# Redesigning a nanobody against Sphingobacterium immunity protein 50

Our target was immunity protein 50 of a polymorphic toxin system, from an unclassified Sphingobacterium.

Target sequence: MKRIKNVENITSIYSTWKPSDIAFVKSLEWSIQNVVMVFYCQLRESVDGWPNTSEDFFEVSIIFENISSFKLDFSSAGLQLISGFDILDISDNGLEKINFQIEDYENDSINFCCEEVEINEVSNPVKISIG

Starting nanobody, numbered sequentially along the chain: QVQLVESGGGLVQAGGSLRLSCGASGTISLILRFGWYRQASGKQRELVASINLHGGTYYADSVKGRFTISRDNAKNTVYLQMNSLKPEDTAVYYCKARILSDPELYDYWGQGTQVTVSS

Backbone model:
Amino acid sequence: MKRIKNVENITSIYSTWKPSDIAFVKSLEWSIQNVVMVFYCQLRESVDGWPNTSEDFFEVSIIFENISSFKLDFSSAGLQLISGFDILDISDNGLEKINFQIEDYENDSINFCCEEVEINEVSNPVKISIG
Amino acid sequence: QVQLVESGGGLVQAGGSLRLSCGASGTISLILRFGWYRQASGKQRELVASINLHGGTYYADSVKGRFTISRDNAKNTVYLQMNSLKPEDTAVYYCKARILSDPELYDYWGQGTQVTVSS
């Protein structure tokens, strides 16, 4: 079984955090076979009406290494909502260098596989401006 | 090639229960996620519930607490237990499977099963 590297950087602060607490894509940088994404996260249990832009978010920077089958379908209407974000460990299925599947199961805005997932940084709470 | 077949739909009185099943057959590698969607007449198809490879579940707010999704990986089958049914649950219910056939991801849909809830 493969583990998300440094997931404790999130869970030591937000012990109930799940990938489905990712609400918005703040930024995306693609370099050859790697993608770094910064997300705005908000615990679903901590707010009424998730995501609640009147309440704080925290940023999580995640590195996805050795991407395959990358599909992206983002709208142009401000911050990209990802309402069904999931990171699946599929490493026990005998697929060479395909250990994780990343998806938006609700709206299909993102879907890909990768070899490694690493939590890079977790921010202090921030307010976001939607415009 | 994969085929999904739903069963278990029908007519039921409000407050009743139904259990939907969807079996996947054909050349099946790895089913990453099953989903149940529904489409009421004149409305857009909506996600009702989904379940990932590890049993993690999602439910639409309108069905939370009343519907339960489950899967049997040995049989490549997904179930939707629908309790406390309401007339607004009336719709065609579709099964969806997302399957990894290395290196590609494919989505397959069933043909749907009608659920009608009478008052």

Every structure and every effect on binding here came from a model's predictions, not from measurement.

## 1. L32I + S50T + N52G + L105A

Our first candidate combined L32I + S50T + N52G + L105A and scored far below the starting design, our initial template. The model could not place it reliably. In the template, CDR1's L32 rested against target Q101, while CDR2's N52 hydrogen-bonded to target D86 and touched L88. Binder S50 and L105 only grazed the surface. With everything changed at once, we could not single out a cause.

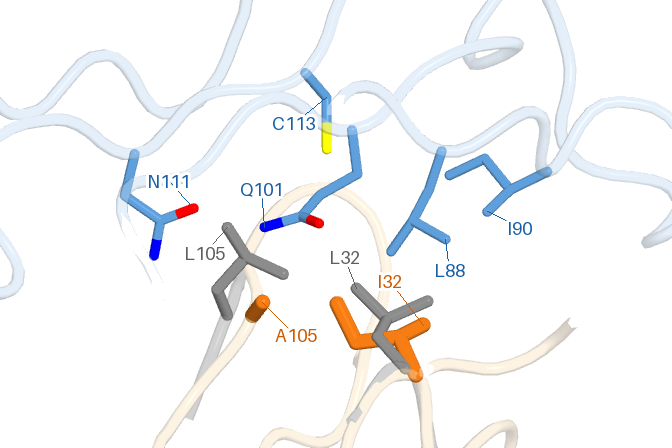
L32I and L105A, laid onto the earlier pose near target L88, Q101 and N111, with old side chains gray, new ones orange and target residues blue. In every panel, a dashed line is a polar contact in that particular model; the text counts only contacts that most of the models share.

## 2. N52I

With N52I alone, predicted affinity was much lower, and no dependable pose emerged. Think about where this CDR2 asparagine sat: between the target's greasy L88 and charged D86. Isoleucine might have suited the leucine, but a branched, nonpolar side chain was probably a poor neighbor for the aspartate.

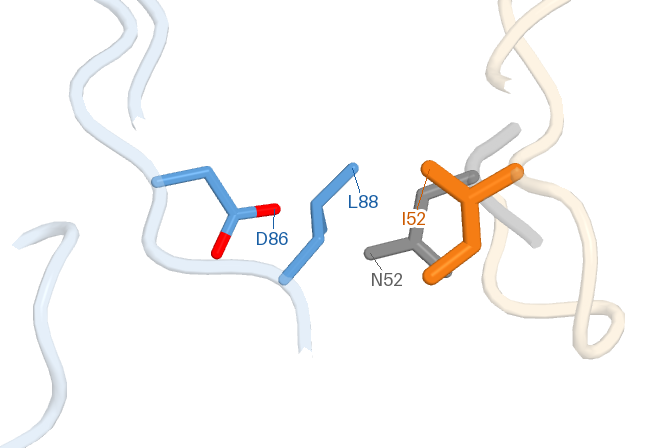
N52I with target D86 and L88.

## 3. D102K

D102K, in CDR3, was predicted to bind worse. The aspartate had leaned on target L95, whereas the lysine found no lasting partner. You might expect positive charge to help against so acidic a target, but here it formed no salt bridge.

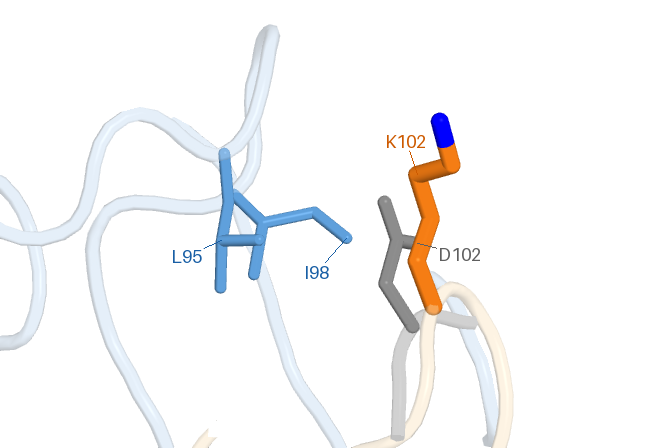
D102K with target L95 and I98.

## 4. L32I + H54F + Y58H + P103D

By the model, L32I + H54F + Y58H + P103D was less likely to bind. Besides altering L32 again, it replaced CDR2's H54, which hydrogen-bonded to the target's D89 backbone, and Y58, which engaged target Y105 and E106. CDR3's P103 had made a backbone bond to target S69. Phenylalanine could not have supplied the histidine's side-chain bond, but with the pose uncertain, that was only one possible explanation.

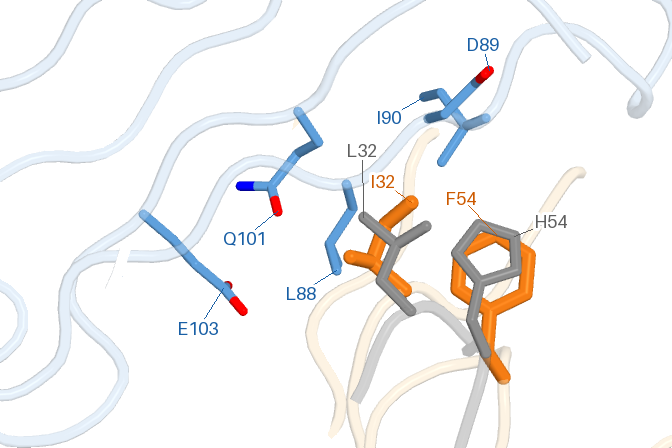
L32I and H54F with target L88, D89 and Q101.

## 5. Y58H + D107S

Y58H + D107S was predicted to bind more tightly and became the template. In CDR2, the smaller histidine gave up tyrosine's contacts with target E106, but stayed against target Y105 and hydrogen-bonded to it. The nanobody's framework joined in: Y37 bonded to that tyrosine's backbone, L47 nestled against it, and D61 reached target V47.

Meanwhile, CDR3's D107 had sat close to target D108, negative beside negative. Serine made no persistent contact and presumably relieved that repulsion. Either mutation, or both, could have produced the gain.

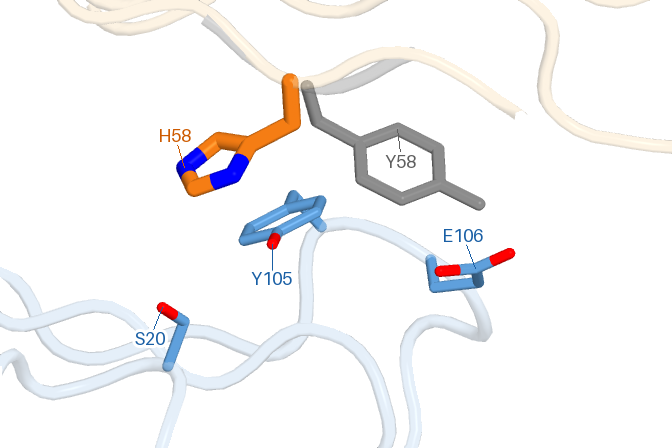
Y58H with target Y105 and E106.

## 6. L32E + R33K + S50A + L53M

Next came L32E + R33K + S50A + L53M, which scored far below the template and had no trustworthy pose. CDR1's R33 had formed salt bridges with target D86 and E103 while lying against Y105. Lysine kept the charge but lacked arginine's broad, flat tip for spanning those partners. Glutamate at 32 also brought acid toward an acidic surface, and the CDR2 mutations altered L53, against target L88 and I90, along with the marginal S50. Any of these might have contributed.

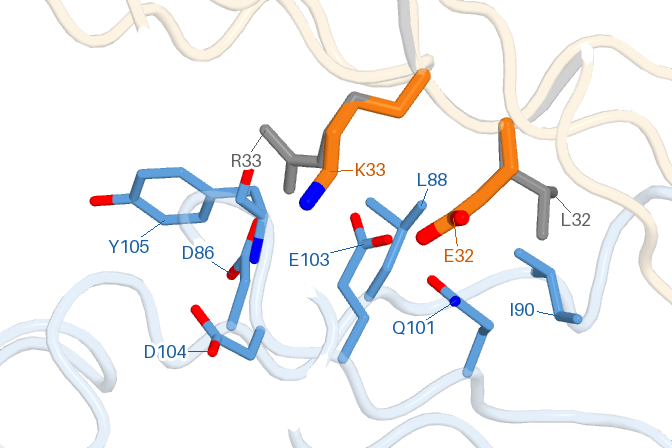
R33K and L32E, laid onto the earlier pose near target D86, Q101, E103 and Y105.

## 7. L32Q + R98S

Predicted affinity was also much lower for L32Q + R98S, which the model could not dock with confidence. CDR3's R98 had paired with target E103 and D108 and hydrogen-bonded to N111. Serine was too short and had no charge to offer, a plausible cause, although making L32 polar may have cost something too.

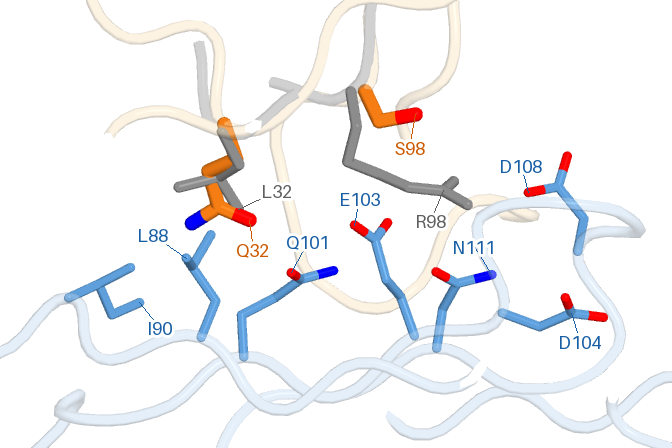
R98S and L32Q, laid onto the earlier pose near target Q101, E103, D108 and N111.

## 8. K96Y + L105D

K96Y + L105D, both in CDR3, was predicted to bind far more weakly, and in a different pose. The salt bridge from K96 to target D108 disappeared, and the tyrosine met target D86 and L88 instead. In the template, binder L105 had settled among target S69, Q101, N111, F112 and C113. Aspartate held none of those contacts, perhaps because tucking a charge in there was too costly.

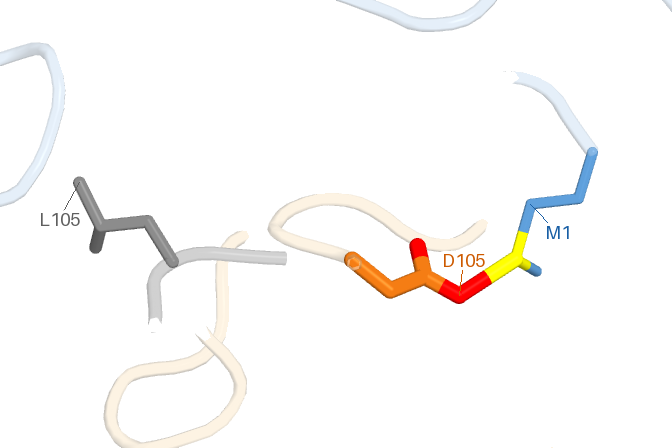
L105D with target M1, the old binder laid onto the new pose.

## 9. R33W + L105T

The model rated R33W + L105T much less likely to bind and gave it no reliable placement. Tryptophan could not replace CDR1's salt bridges to target D86 and E103. Threonine offered less hydrophobic bulk than CDR3's leucine for the patch around target F112 and C113. Both losses made chemical sense, but we could not separate them.

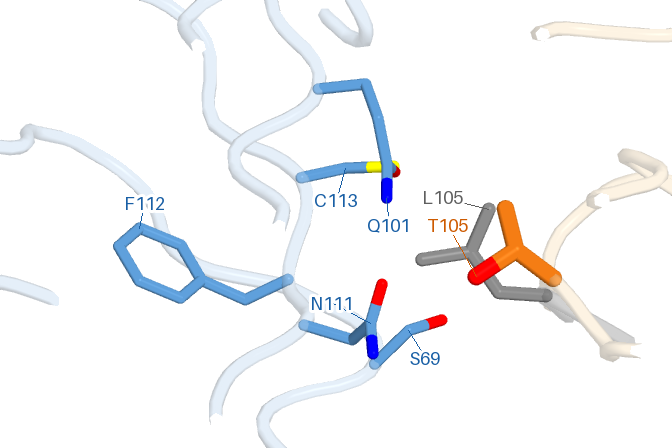
L105T with target S69, Q101, N111, F112 and C113.

## 10. L100V + E104H

L100V + E104H, another CDR3 pair, scored below the template. Valine still touched target L95, as leucine had, and histidine brushed target S69 as lightly as glutamate had. The contacts simply did not explain this drop.

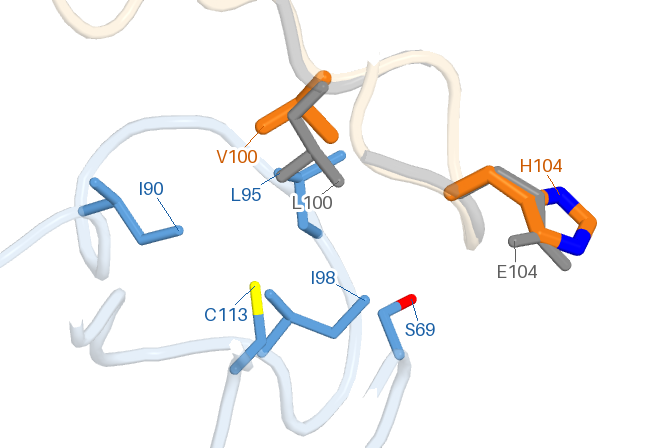
L100V and E104H with target S69, L95 and I98.

## 11. P103G

P103G was predicted to bind better, and we carried it forward. Glycine kept this CDR3 position's backbone hydrogen bond to target S69, and neighboring binder E104 now bonded to S69 as well. Removing proline's rigid ring may have let the loop settle more comfortably. Notice that binder D102 lost its contact with target L95, so that contact was apparently dispensable.

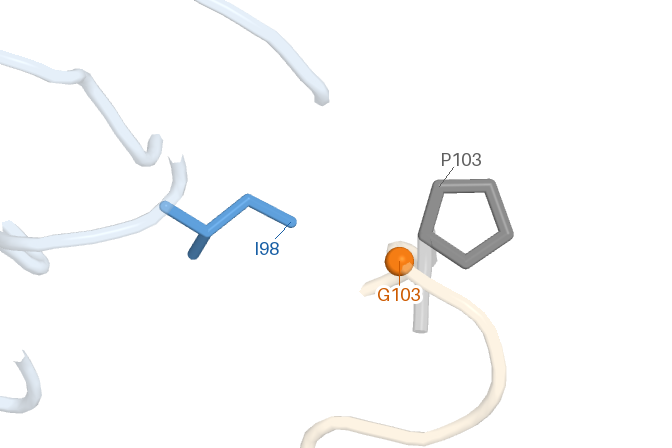
P103G with target I98.

## 12. L30W + L32F + R98Y + L105G

For L30W + L32F + R98Y + L105G, predicted affinity was far lower and the pose unresolved. Large aromatics replaced the CDR1 leucines that touched target N93 and Q101. In CDR3, tyrosine removed the positive charge facing target E103 and D108, while glycine removed the leucine side chain altogether. Crowding, lost charge pairing and an unfilled patch were all possible causes.

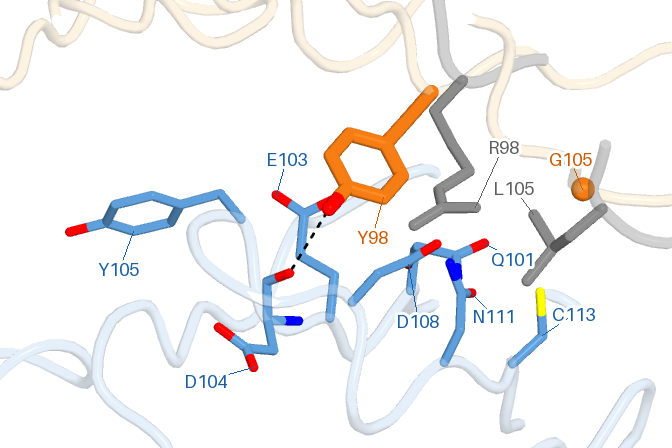
L105G and R98Y with target Q101, E103, D108, N111 and C113.

## 13. G103H

G103H scored about level with the template, which kept its glycine. Histidine preserved the backbone bond to target S69 and added contact with target I98, for no net gain. So this CDR3 position had room for a side chain, suggesting that glycine's advantage over proline came from the backbone rather than from small size.

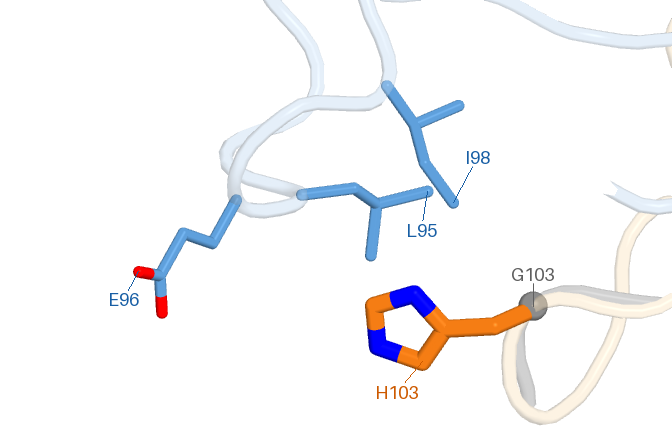
G103H with target L95, E96 and I98.

## 14. R33Y + L53W + E104L + L105Q

R33Y + L53W + E104L + L105Q was predicted to bind much worse, with no convincing pose to inspect. CDR1 lost its charge opposite target D86 and E103, and CDR2 gained a bulky ring beside target L88. In CDR3, leucine could not make glutamate's side-chain bond to target S69, and glutamine made the snug position 105 polar. We could not apportion the damage.

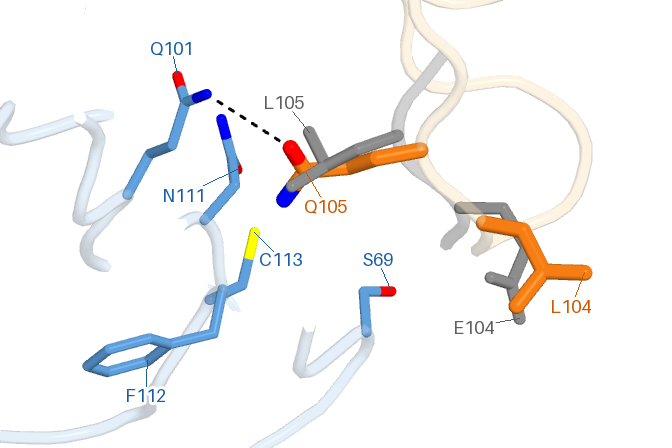
L105Q and E104L with target S69, Q101, N111, F112 and C113.

## 15. L30S + K96I + L100T + G103T

Predicted affinity was essentially unchanged with L30S + K96I + L100T + G103T, so the template stayed. CDR1's serine only skimmed target N93, and CDR3 lost the K96 salt bridge to target D108. In exchange, T100 traded contact with target L95 for a hydrogen bond to N93, while T103 bonded to target S69 and touched I98 and C113. Other contacts shifted too, including a regained bond from binder N52 to target D86. Gains and losses may have cancelled; in this company, at least, K96 was replaceable.

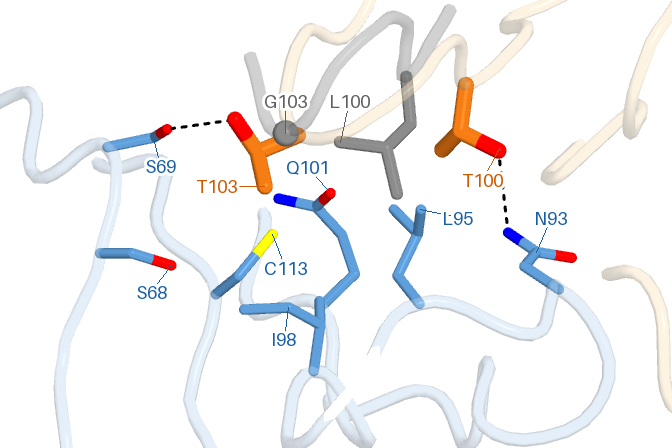
G103T and L100T with target S69, N93, L95, I98 and C113.

## 16. N52D + R98K + I99T + S101F

N52D + R98K + I99T + S101F scored above the template and replaced it. In CDR3, lysine kept arginine's salt bridges to target E103 and D108, and exchanged contact with N111 for a hydrogen bond to the target's D104 backbone. Positions 99 and 101 had no stable partners before or after.

In CDR2, D52 stayed against target L88, and binder L53 regained contact with target I90. But D52 also put a negative charge near target D86, which we would normally count against it. It may have been merely tolerated, since no mutation here was tested alone.

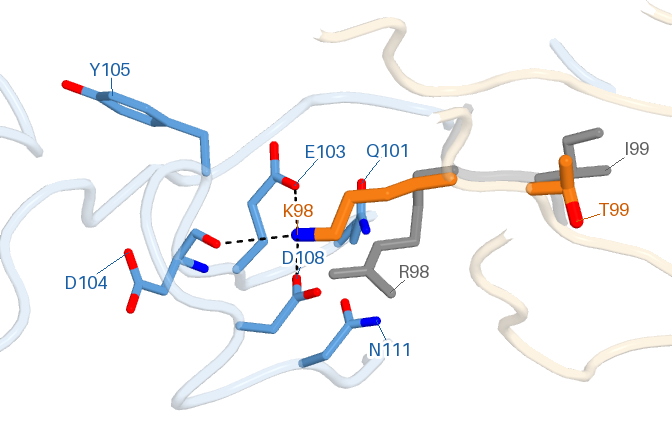
R98K and I99T with target E103, D104, D108 and N111.

## 17. L53I + L100G

With L53I + L100G, the nanobody was predicted to bind far more weakly. CDR2's isoleucine left target L88 and I90 and only grazed N93, while CDR3's glycine lost target L95. Binder L32 also came away from target Q101, and although a few contacts appeared elsewhere, they evidently did not compensate. Losing both hydrophobic contacts probably loosened the fit. Even an isomer of leucine was no guarantee of the same packing.

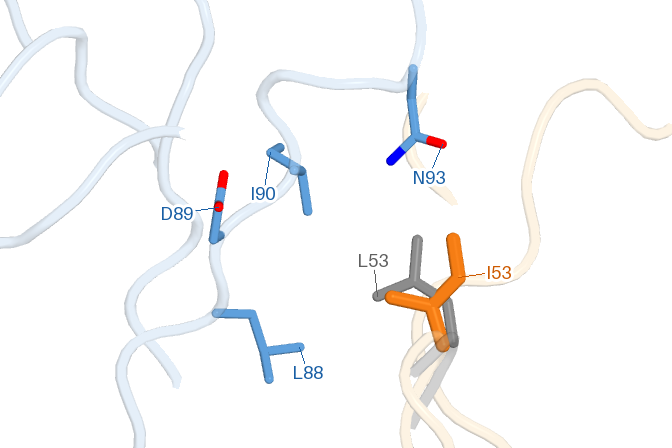
L53I with target L88, D89, I90 and N93.

## 18. L30P + D52I

L30P + D52I was much less likely to bind, by the model. Isoleucine removed the like-charge pairing with target D86 and still touched L88, yet CDR2's L53 lost target I90 and H54 lost its bond to the D89 backbone. In CDR1, proline hardly reached target N93, and L32 lost target Q101. Proline may have distorted that loop, but the result echoed N52I, again suggesting that isoleucine fitted position 52 poorly.

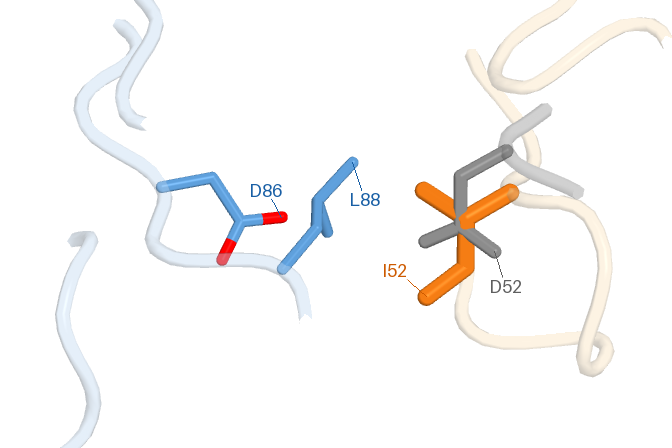
D52I with target D86 and L88.

## What this target wants from a binder

The best design was candidate 16, carrying N52D + Y58H + R98K + I99T + S101F + P103G + D107S. It was predicted to bind far better than the start, with a confidently modelled interface.

Final sequence: QVQLVESGGGLVQAGGSLRLSCGASGTISLILRFGWYRQASGKQRELVASIDLHGGTHYADSVKGRFTISRDNAKNTVYLQMNSLKPEDTAVYYCKAKTLFDGELYSYWGQGTQVTVSS

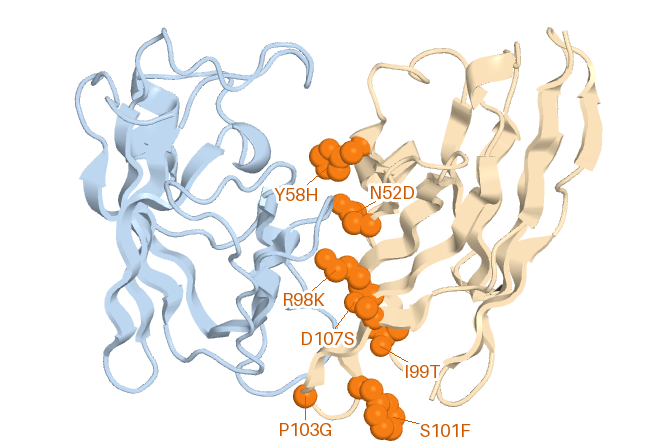
The final complex, with the target pale blue, the binder pale orange and side chains that differ from the start as orange spheres.

So what did the predictions favor? First, positive charge aimed at the target's acidic cluster: binder R33 facing D86 and E103, and lysine or arginine at 98 facing E103 and D108. Binder K96 supported this but could be traded away.

Second, they favored leucines at binder 32, against target Q101; at 53, against L88 and I90; and at 105, against the patch around F112 and C113. Every candidate that changed one of these, or R33, scored lower, though always alongside other mutations.

Third, they favored well-placed polar groups: asparagine or aspartate at binder 52, H54 reaching the target's D89 backbone, and H58 with framework Y37 holding target Y105. Near target S69, binder 103 did better with glycine or histidine than with proline, and binder E104 supplied a hydrogen bond.

The predictions argued most directly against isoleucine at 52 and lysine at 102. More tentatively, they discouraged an acid at 107, stripping the charge from 33 or 98, and shrinking the leucine at 105 or making it polar.